# Reading a Tryptophan-Centred Site: A Binder Design Tutorial

A large aromatic side chain exposed on a helix is an invitation to a binder, and this target offers one: a tryptophan in the middle of the site. The target is a reverse transcriptase zinc-binding domain-containing protein from sunflower (Helianthus annuus), and the binder is a minibinder of 88 residues.

Target sequence: MDMMCCLLCYENYDSHSHLFFECKFSSQVWHMVRQKVGMDTVQPIWGDIVDWLSARVRSKTAANLVTRIAVAATAYVIWQERNARLFKNQLRPPEVISASIFQLIRYKLMGMKLKNTAGV

Starting binder sequence: EEEEFFREVLRSLVRLFRILLRPAGGNSSRSLLYALAVAAARAEELFDKLESATSPEEKEKLRKEFERANEEFSAVFLAAFDFFTKYN

A model of the two together, with the target as the first chain:
Amino acid sequence: MDMMCCLLCYENYDSHSHLFFECKFSSQVWHMVRQKVGMDTVQPIWGDIVDWLSARVRSKTAANLVTRIAVAATAYVIWQERNARLFKNQLRPPEVISASIFQLIRYKLMGMKLKNTAGV
Amino acid sequence: EEEEFFREVLRSLVRLFRILLRPAGGNSSRSLLYALAVAAARAEELFDKLESATSPEEKEKLRKEFERANEEFSAVFLAAFDFFTKYN
Repeated sequence: MDMMCCLLCYENYDSHSHLFFECKFSSQVWHMVRQKVGMDTVQPIWGDIVDWLSARVRSKTAANLVTRIAVAATAYVIWQERNARLFKNQLRPPEVISASIFQLIRYKLMGMKLKNTAGV
Repeated sequence: EEEEFFREVLRSLVRLFRILLRPAGGNSSRSLLYALAVAAARAEELFDKLESATSPEEKEKLRKEFERANEEFSAVFLAAFDFFTKYN
């Protein structure tokens, strides 16, 4: 496991800033997510995203909750895709990864809605 | 110590949940954050061992252990994610 090219784009050495979100692959994925969750004005830089979330962490609005879920889901799914490429040689395109992220976001939101509105 | 890409990524994911779980507080959120950190440290340790391994047999054994450690981190990450959504 020496230093390697990025497993997502194969064009640069891996680095944290490359993975989140300089990489052509991960930047495409984050672009699709950020547009739908209202984070267009936040720079696509991990530190800026995390700072933006931290400033809003106590907000109970649905919009801010969705952004927290979206960042967690995006990080998870990108990490899982990297692991799938590393261990299983299974590659999925950015469009499939984005769809997986939105599906995860929907499942988390549905779970919270059912909890909060238990009964009918 | 030596700063590596893999280590930096795992620690950033742990820090993300440290922020997201901060409003919840309590023993459950602390236990999940601890479990994340422990799982990350185990995966980091196995990454280092894998880089040092020289025999094909040891490399294959360590690679499987490293894969399992990454799966365990992912499982704890999802548990923290589920807890976060229940809190809110």

The tryptophan is target Trp79. In the starting model, binder residues Phe5, Phe6, Val9, Leu10 and Leu13 crowd around it or its neighbours from helix 1. Helix 3 covers the other side of the site, from target Phe87 to Lys108. Helix 2 contributes little.

Nothing here was measured: the structures are modelled, and each verdict is a computed judgement, not a laboratory assay. Each mutant is compared with the parent sequence, meaning the best design so far. Try to answer each question before reading on.

## Helix 3 and the binder's first residues

Should F66L/T85V be considered a gain-of-binding variant? Both substitutions are in helix 3. Binder Phe66 touches target Met1 and Phe87, while Thr85 lies against Lys108 and Met112.

Result: Yes, the mutant is predicted to gain binding, and it becomes the parent sequence. Leu66 keeps Phe87 but gives up Met1, and Val85 adds Gly111 to its two neighbours. A likely reason is that valine, lacking threonine's hydroxyl, suits Met112 better, though the two changes were not separated.

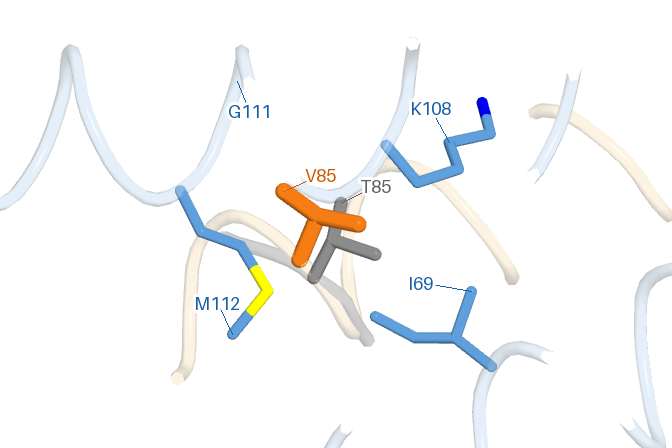
Close-up of T85V, with the old side chain in gray, the new one in orange, and target residues Ile69, Lys108, Gly111 and Met112 in blue. Each close-up shows one of several predicted models, with close polar atoms joined by dashes; a bond that most other predictions lack is treated as absent in the text.

Does the E2N variant retain, exceed, or fall short of the predicted binding of the parent sequence? Binder Glu2, at the start of helix 1, only grazes the target's first four residues, Met1 to Met4.

Result: It retains it, so the parent sequence stays as it was. Asn2 settles against Met4. Perhaps little changes because the original contact was so light.

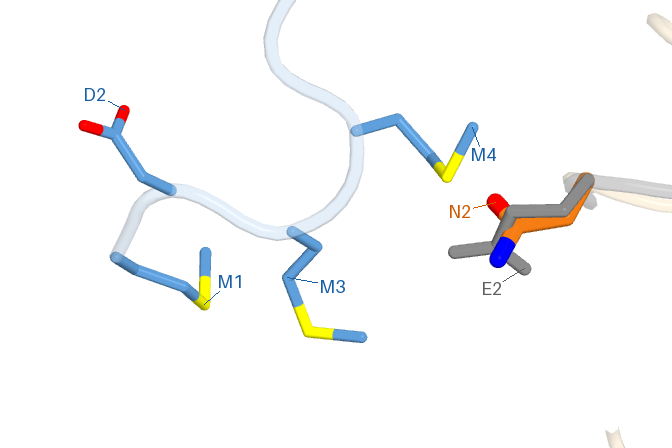
Close-up of E2N beside target residues Met1, Asp2, Met3 and Met4.

Could I trouble you to assess whether E1D turns this binder into a better or a worse one? Binder Glu1 sits in the loop before helix 1, with no lasting contact to the target.

Result: Neither; the mutant is predicted to be comparable, and the substitution is not kept. Asp1 makes no lasting contact either. The charge is the same and the side chain merely shorter, which probably explains the small effect.

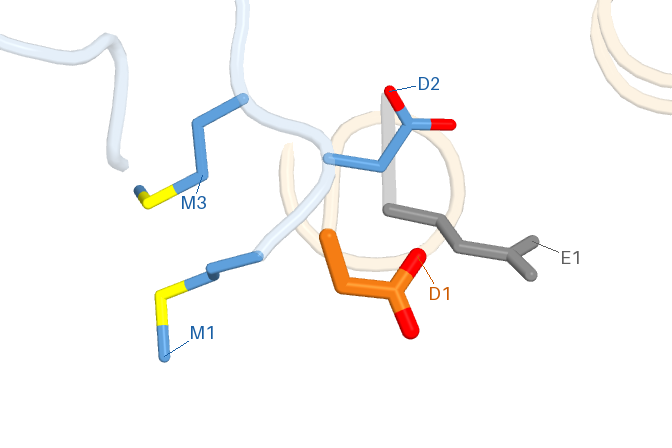
Close-up of E1D near target residues Met1, Asp2 and Met3.

## Around Trp79 and the end of helix 1

If you have time, could you check whether L10W/F73Y/F81M gives the target a stronger partner than the parent sequence? Leu10, in helix 1, rests on target Trp79, which Phe73 of helix 3 just brushes. Phe81, also in helix 3, fills a pocket lined by Ile69, Ala72, Ala73, Leu104 and Lys108.

Result: No, a much weaker one is predicted, and the parent sequence stands. Trp10 and Tyr73 have no settled contact with the target, and Met81 loses Ile69. New contacts by Phe5, Ile19 and Phe84 do not make up for this. One plausible factor is that tryptophan is too bulky for Leu10's place, but the three effects cannot be divided.

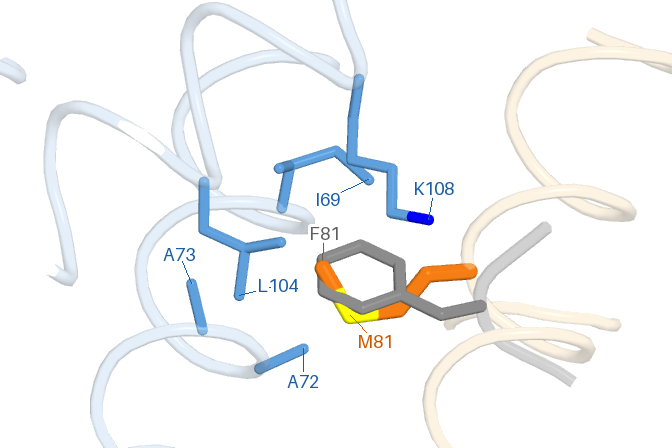
Close-up of F81M among target residues Ile69, Ala72, Ala73, Leu104 and Lys108.

Should F73W be considered a gain-of-binding variant? This is a single substitution at Phe73, the helix 3 residue that lightly brushes target Trp79.

Result: No, it is predicted to lose binding, and it is set aside. Yet Trp73 lies against both Tyr76 and Trp79, while Phe5 and Leu13 also gain neighbours. The one listed loss is a hydrogen bond from the backbone of Lys86 to target Lys115. The contacts do not really explain the result; the larger ring system may strain its surroundings.

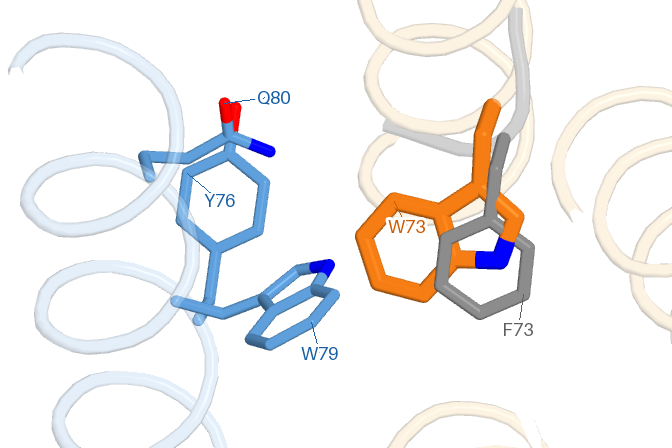
Close-up of F73W with target residues Tyr76, Trp79 and Gln80.

Does the E1D/L20V/P23D variant retain, exceed, or fall short of the parent sequence's predicted binding? Glu1 has no lasting contact. Near the far end of helix 1, Leu20 touches target Arg68 and Pro23 touches Val57.

Result: It falls far short, and none of the three is kept. Val20 still reaches Arg68, but Asp23 only skims Val57 and Arg58, and nearby Ile19 loses Ser54. E1D alone was neutral, so suspicion falls on the other two, which were not tested apart. A charged aspartate is probably a poor match for the nonpolar Val57.

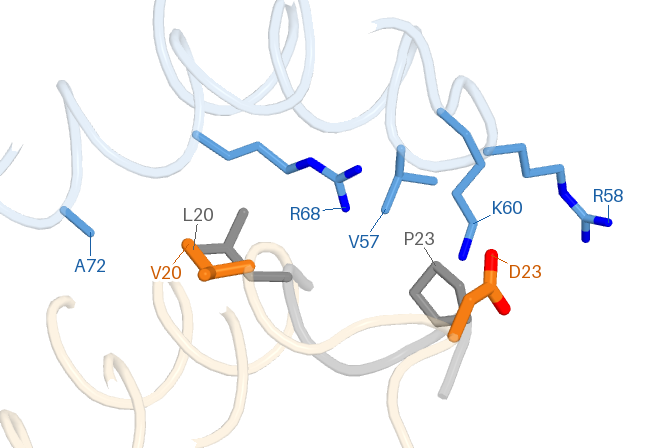
Close-up of L20V and P23D near target residues Val57, Arg58, Lys60, Arg68 and Ala72.

## The binder's tail and the outer face of helix 3

Could I trouble you to assess whether N88Q makes a better or a worse binder? Asn88 is the last binder residue. Its side chain meets target Leu65, and its backbone hydrogen-bonds to Lys115.

Result: A better binder is predicted, and Gln88 is carried forward. It keeps Leu65, adds Met112 and hydrogen-bonds to Arg68, while the backbone bonds of residues 86 and 88 to Lys115 disappear. Glutamine has the same amide on a longer side chain, which may be what lets it reach Arg68.

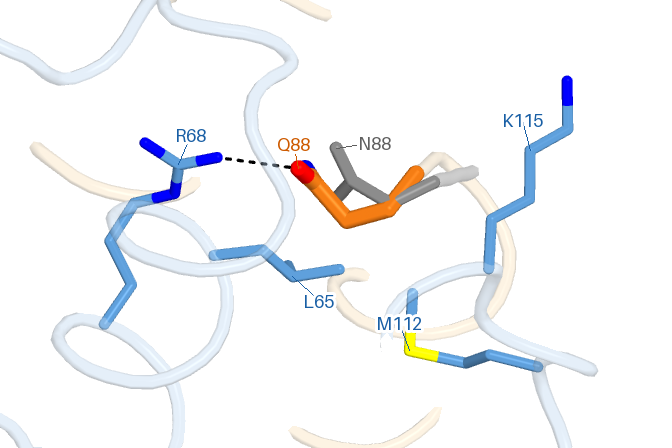
Close-up of N88Q with target residues Leu65, Arg68, Met112 and Lys115.

If you have time, could you check whether F6Y/R63W/F77Q gives the target a stronger partner than the parent sequence? Phe6 of helix 1 lies on target Trp79. In helix 3, the Arg63 side chain hydrogen-bonds to the backbone of Leu86 and Phe87 and rests on Phe87, while Phe77 meets Tyr76.

Result: Yes, a stronger partner is predicted, and all three substitutions join the parent sequence. Tyr6 and Gln77 keep their predecessors' neighbours, and Trp63 covers Leu86 and Phe87. Glu2 now hydrogen-bonds to the backbone of Met4, although Leu16 and Phe17 lose Ala72. Trp63 may help by offering a broad aromatic surface to Phe87, but the trio was tested only together.

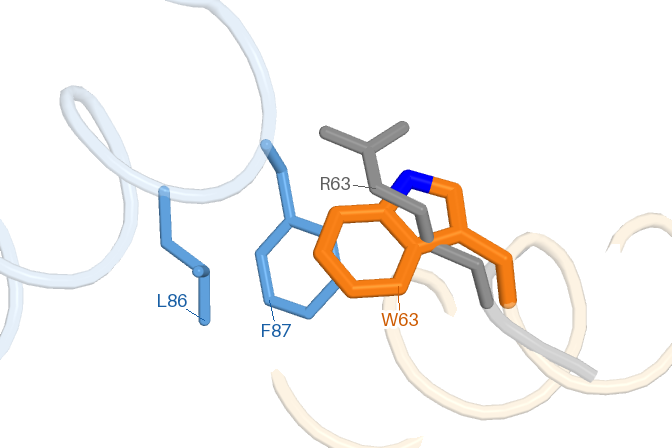
Close-up of R63W against target residues Leu86 and Phe87.

Should E1Y/Q77D be considered a gain-of-binding variant? Glu1 now grazes target Met1 and Met3, and Gln77 lies against Tyr76.

Result: No, a large loss of binding is predicted, and both are dropped. Tyr1 merely grazes Asp2 and Tyr13, Asp77 stays on Tyr76, and Glu2 loses its contact with Asp14. These shifts are too small to explain so large a drop, and the pair leaves the blame unassigned.

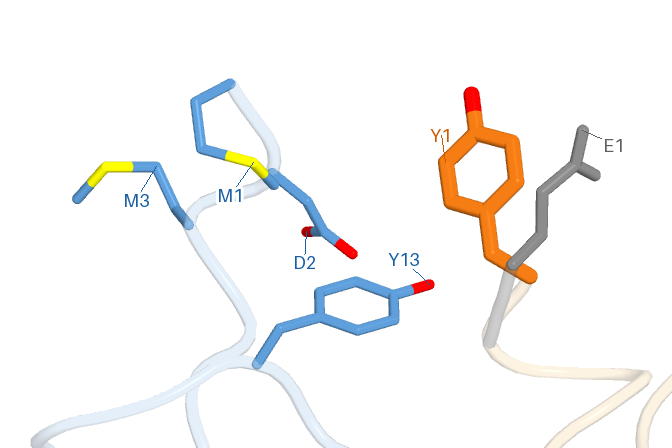
Close-up of E1Y near target residues Met1, Asp2, Met3 and Tyr13.

Does the E71P variant retain, exceed, or fall short of the parent sequence's predicted binding? Glu71, within helix 3, passes close to target Lys88 without firm contact.

Result: It falls short, and the parent sequence is unchanged. Pro71 does not touch the target, while Leu16 picks up Ala72. The likelier cause lies inside the binder: proline tends to disrupt a helix, and helix 3 carries much of the interface.

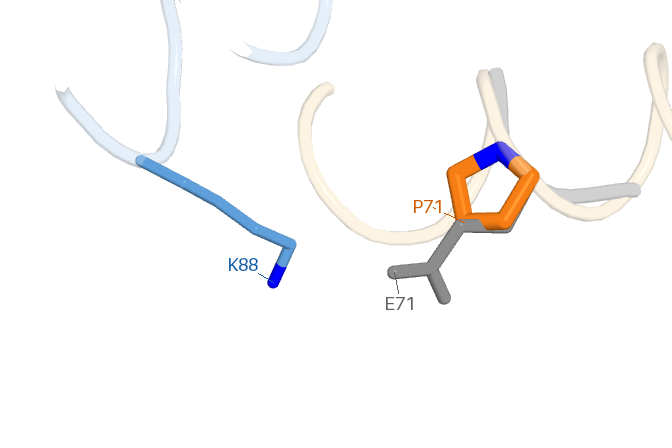
Close-up of E71P near target residue Lys88.

Could I trouble you to assess whether V85I makes a better or a worse binder? Val85, gained earlier, touches target Lys108 and Met112.

Result: Neither; the mutant is predicted to be comparable, and valine stays. Ile85 also reaches Ile69, and Leu16 gains Ala72. Valine may already satisfy this nonpolar spot, leaving little for extra bulk to add.

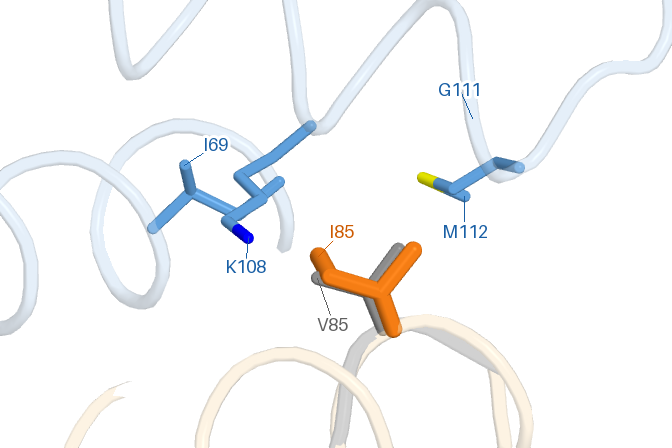
Close-up of V85I with target residues Ile69, Lys108, Gly111 and Met112.

If you have time, could you check whether S12N/W63R/F84W gives the target a stronger partner than the parent sequence? Ser12 of helix 1 hydrogen-bonds to target His16 and also touches Trp46. Trp63 covers Leu86 and Phe87, and Phe84 sits on Arg68.

Result: No, a much weaker one is predicted, and none is adopted. Asn12 hydrogen-bonds to Trp46 instead of His16, and Arg63 keeps only Phe87. Trp84 gains Leu65 and Ile69, while Glu2 loses its bond to Met4. Arginine probably covers the nonpolar patch less well than tryptophan, but the three changes are confounded.

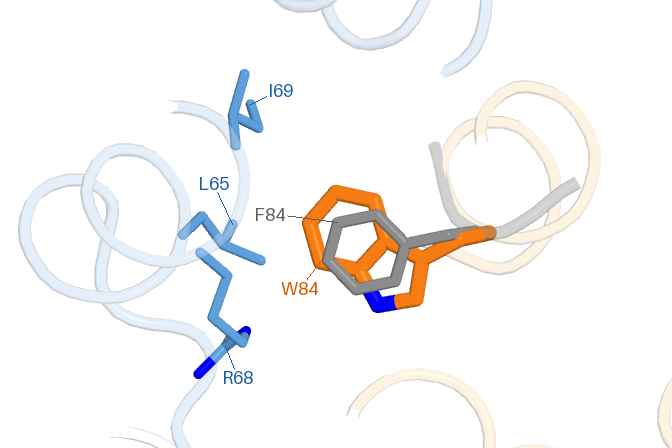
Close-up of F84W among target residues Leu65, Arg68 and Ile69.

## Both long helices revisited

Should F5K/L78F be considered a gain-of-binding variant? Phe5, in helix 1, is among the best-connected binder residues, touching target Asp14, Ser15, His16, Leu19, Trp79 and Arg82. Leu78, in helix 3, meets Tyr76.

Result: No, the mutant is predicted to lose binding, and the parent sequence remains. Lys5 keeps only Asp14 from that set and adds Tyr13. Phe78 gains Leu104 and Lys108, but Glu2 loses Met4's backbone and Asp14. Lysine can attract Asp14, yet it probably cannot replace phenylalanine's nonpolar contacts. The share due to L78F is unknown.

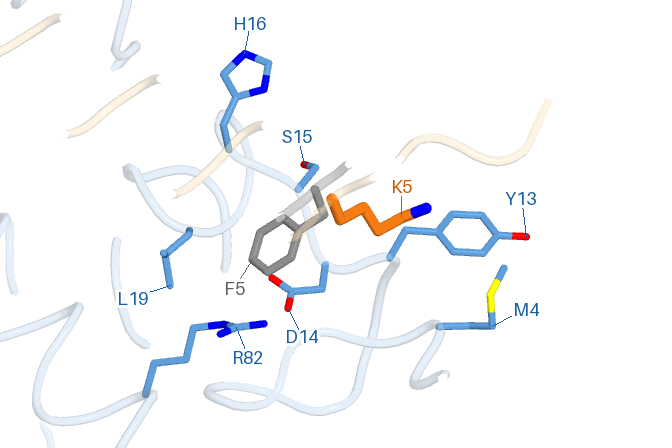
Close-up of F5K with target residues Met4, Tyr13, Asp14, Ser15, His16, Leu19 and Arg82.

Does the N70D variant retain, exceed, or fall short of the parent sequence's predicted binding? Asn70, in helix 3, touches target Asn83 and Phe87.

Result: It retains it, and asparagine stays. Asp70 touches the same two residues. The side chains are nearly equal in size, and the added charge seems to matter little here.

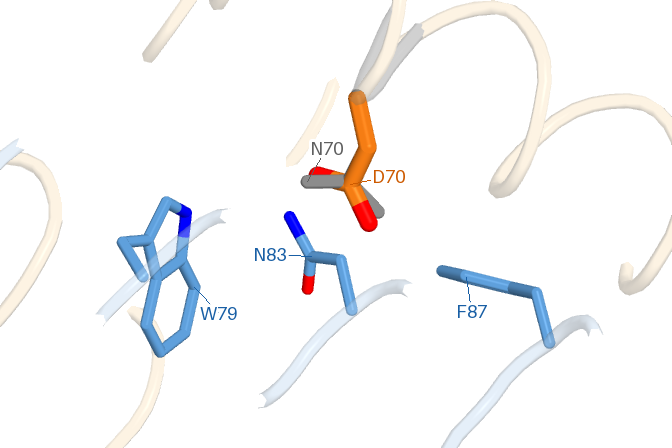
Close-up of N70D with target residues Trp79, Asn83 and Phe87.

Could I trouble you to assess whether E1Q/Y6A/F81V makes a better or a worse binder? Glu1 grazes target Met1 and Met3, Tyr6 lies on Trp79, and Phe81 fills its pocket of Ile69, Ala72, Ala73, Leu104 and Lys108.

Result: A worse binder is predicted, and the parent sequence stands. Gln1 rests on Met3, Ala6 scarcely meets Trp79, and Val81 retains only Lys108. Both smaller side chains probably leave nonpolar surface uncovered, though their separate costs are unknown.

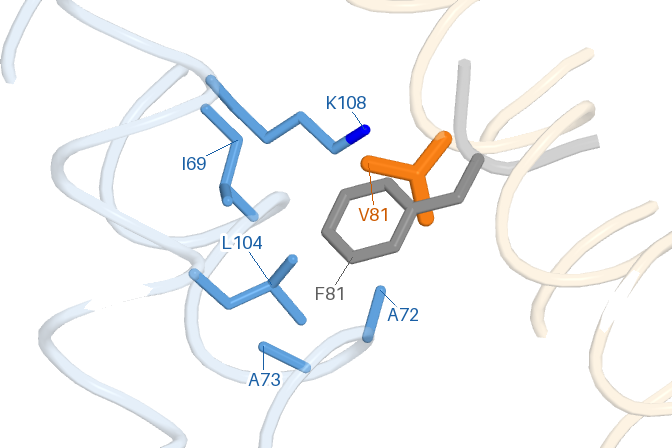
Close-up of F81V among target residues Ile69, Ala72, Ala73, Leu104 and Lys108.

If you have time, could you check whether Y6N/L16I/E67F gives the target a stronger partner than the parent sequence? Tyr6 lies on target Trp79, and Leu16 of helix 1 touches Trp46 and Val71. Glu67 of helix 3 touches Phe87 and forms a salt bridge with Lys88.

Result: No, a much weaker one is predicted, and all three are rejected. Asn6 leaves Trp79 for a hydrogen bond to Arg82. Ile16 keeps its neighbours and adds Ala72, while Phe67 touches Phe87 and Lys88 without the salt bridge. Losing the aromatic ring at 6 and the charge at 67 may both hurt, but the test cannot separate them.

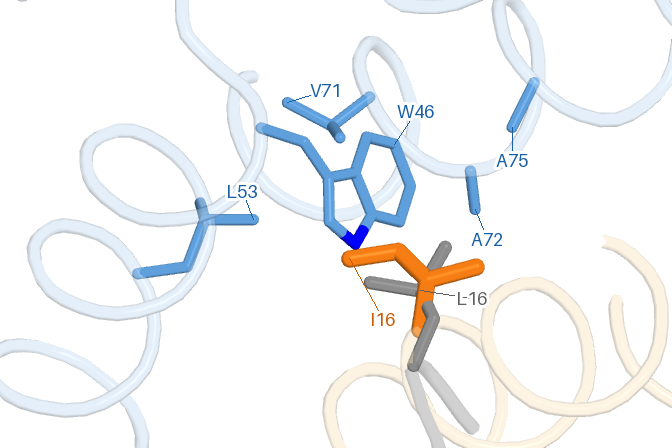
Close-up of L16I with target residues Trp46, Leu53, Val71, Ala72 and Ala75.

## The finished interface

The overall best design is the parent sequence that stood through this last comparison. It carries F6Y, R63W, F66L, F77Q, T85V and N88Q, and is predicted to be far better than the starting binder.

Final binder sequence: EEEEFYREVLRSLVRLFRILLRPAGGNSSRSLLYALAVAAARAEELFDKLESATSPEEKEKLWKELERANEEFSAVQLAAFDFFVKYQ

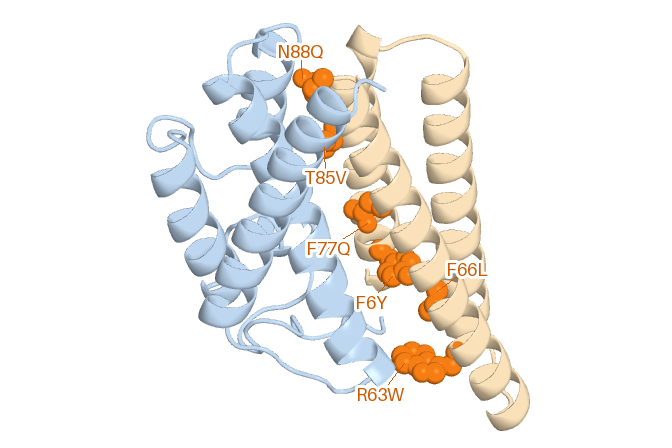
The whole final complex, with the target in pale blue, the binder in pale orange, and the side chains that differ from the start as orange spheres.

## What this target wants from a binder

The predictions favor a nonpolar helix 1 over target Trp79, with phenylalanine at 5 and an aromatic residue at 6. Leucine at 10 and 16 and proline at 23 belong to the best design, but their replacements failed only in company, so those preferences are tentative.

On helix 3, they favor phenylalanine at 81, filling the pocket between Ile69 and Lys108, and tryptophan at 63 over Leu86 and Phe87. Tryptophan came in with a gain and its reversal came with a large loss, each time alongside other changes. Glutamate at 67 has a fitting partner in Lys88. At 85, a modest nonpolar side chain appears sufficient, since isoleucine did no better than valine.

The clearest single-substitution lessons are glutamine at 88, whose predicted gain accompanies a hydrogen bond to Arg68, and two cautions: proline at 71 and tryptophan at 73 are both predicted to weaken binding. The tryptophan result also shows that more contacts need not mean a better design. E1D, E2N and N70D were neutral alone, so those positions tolerate at least those changes.

What to avoid, on these predictions, is shrinking or adding polarity to the side chains that cover Trp79 and the Phe81 pocket, placing a charge against Val57, or breaking helix 3.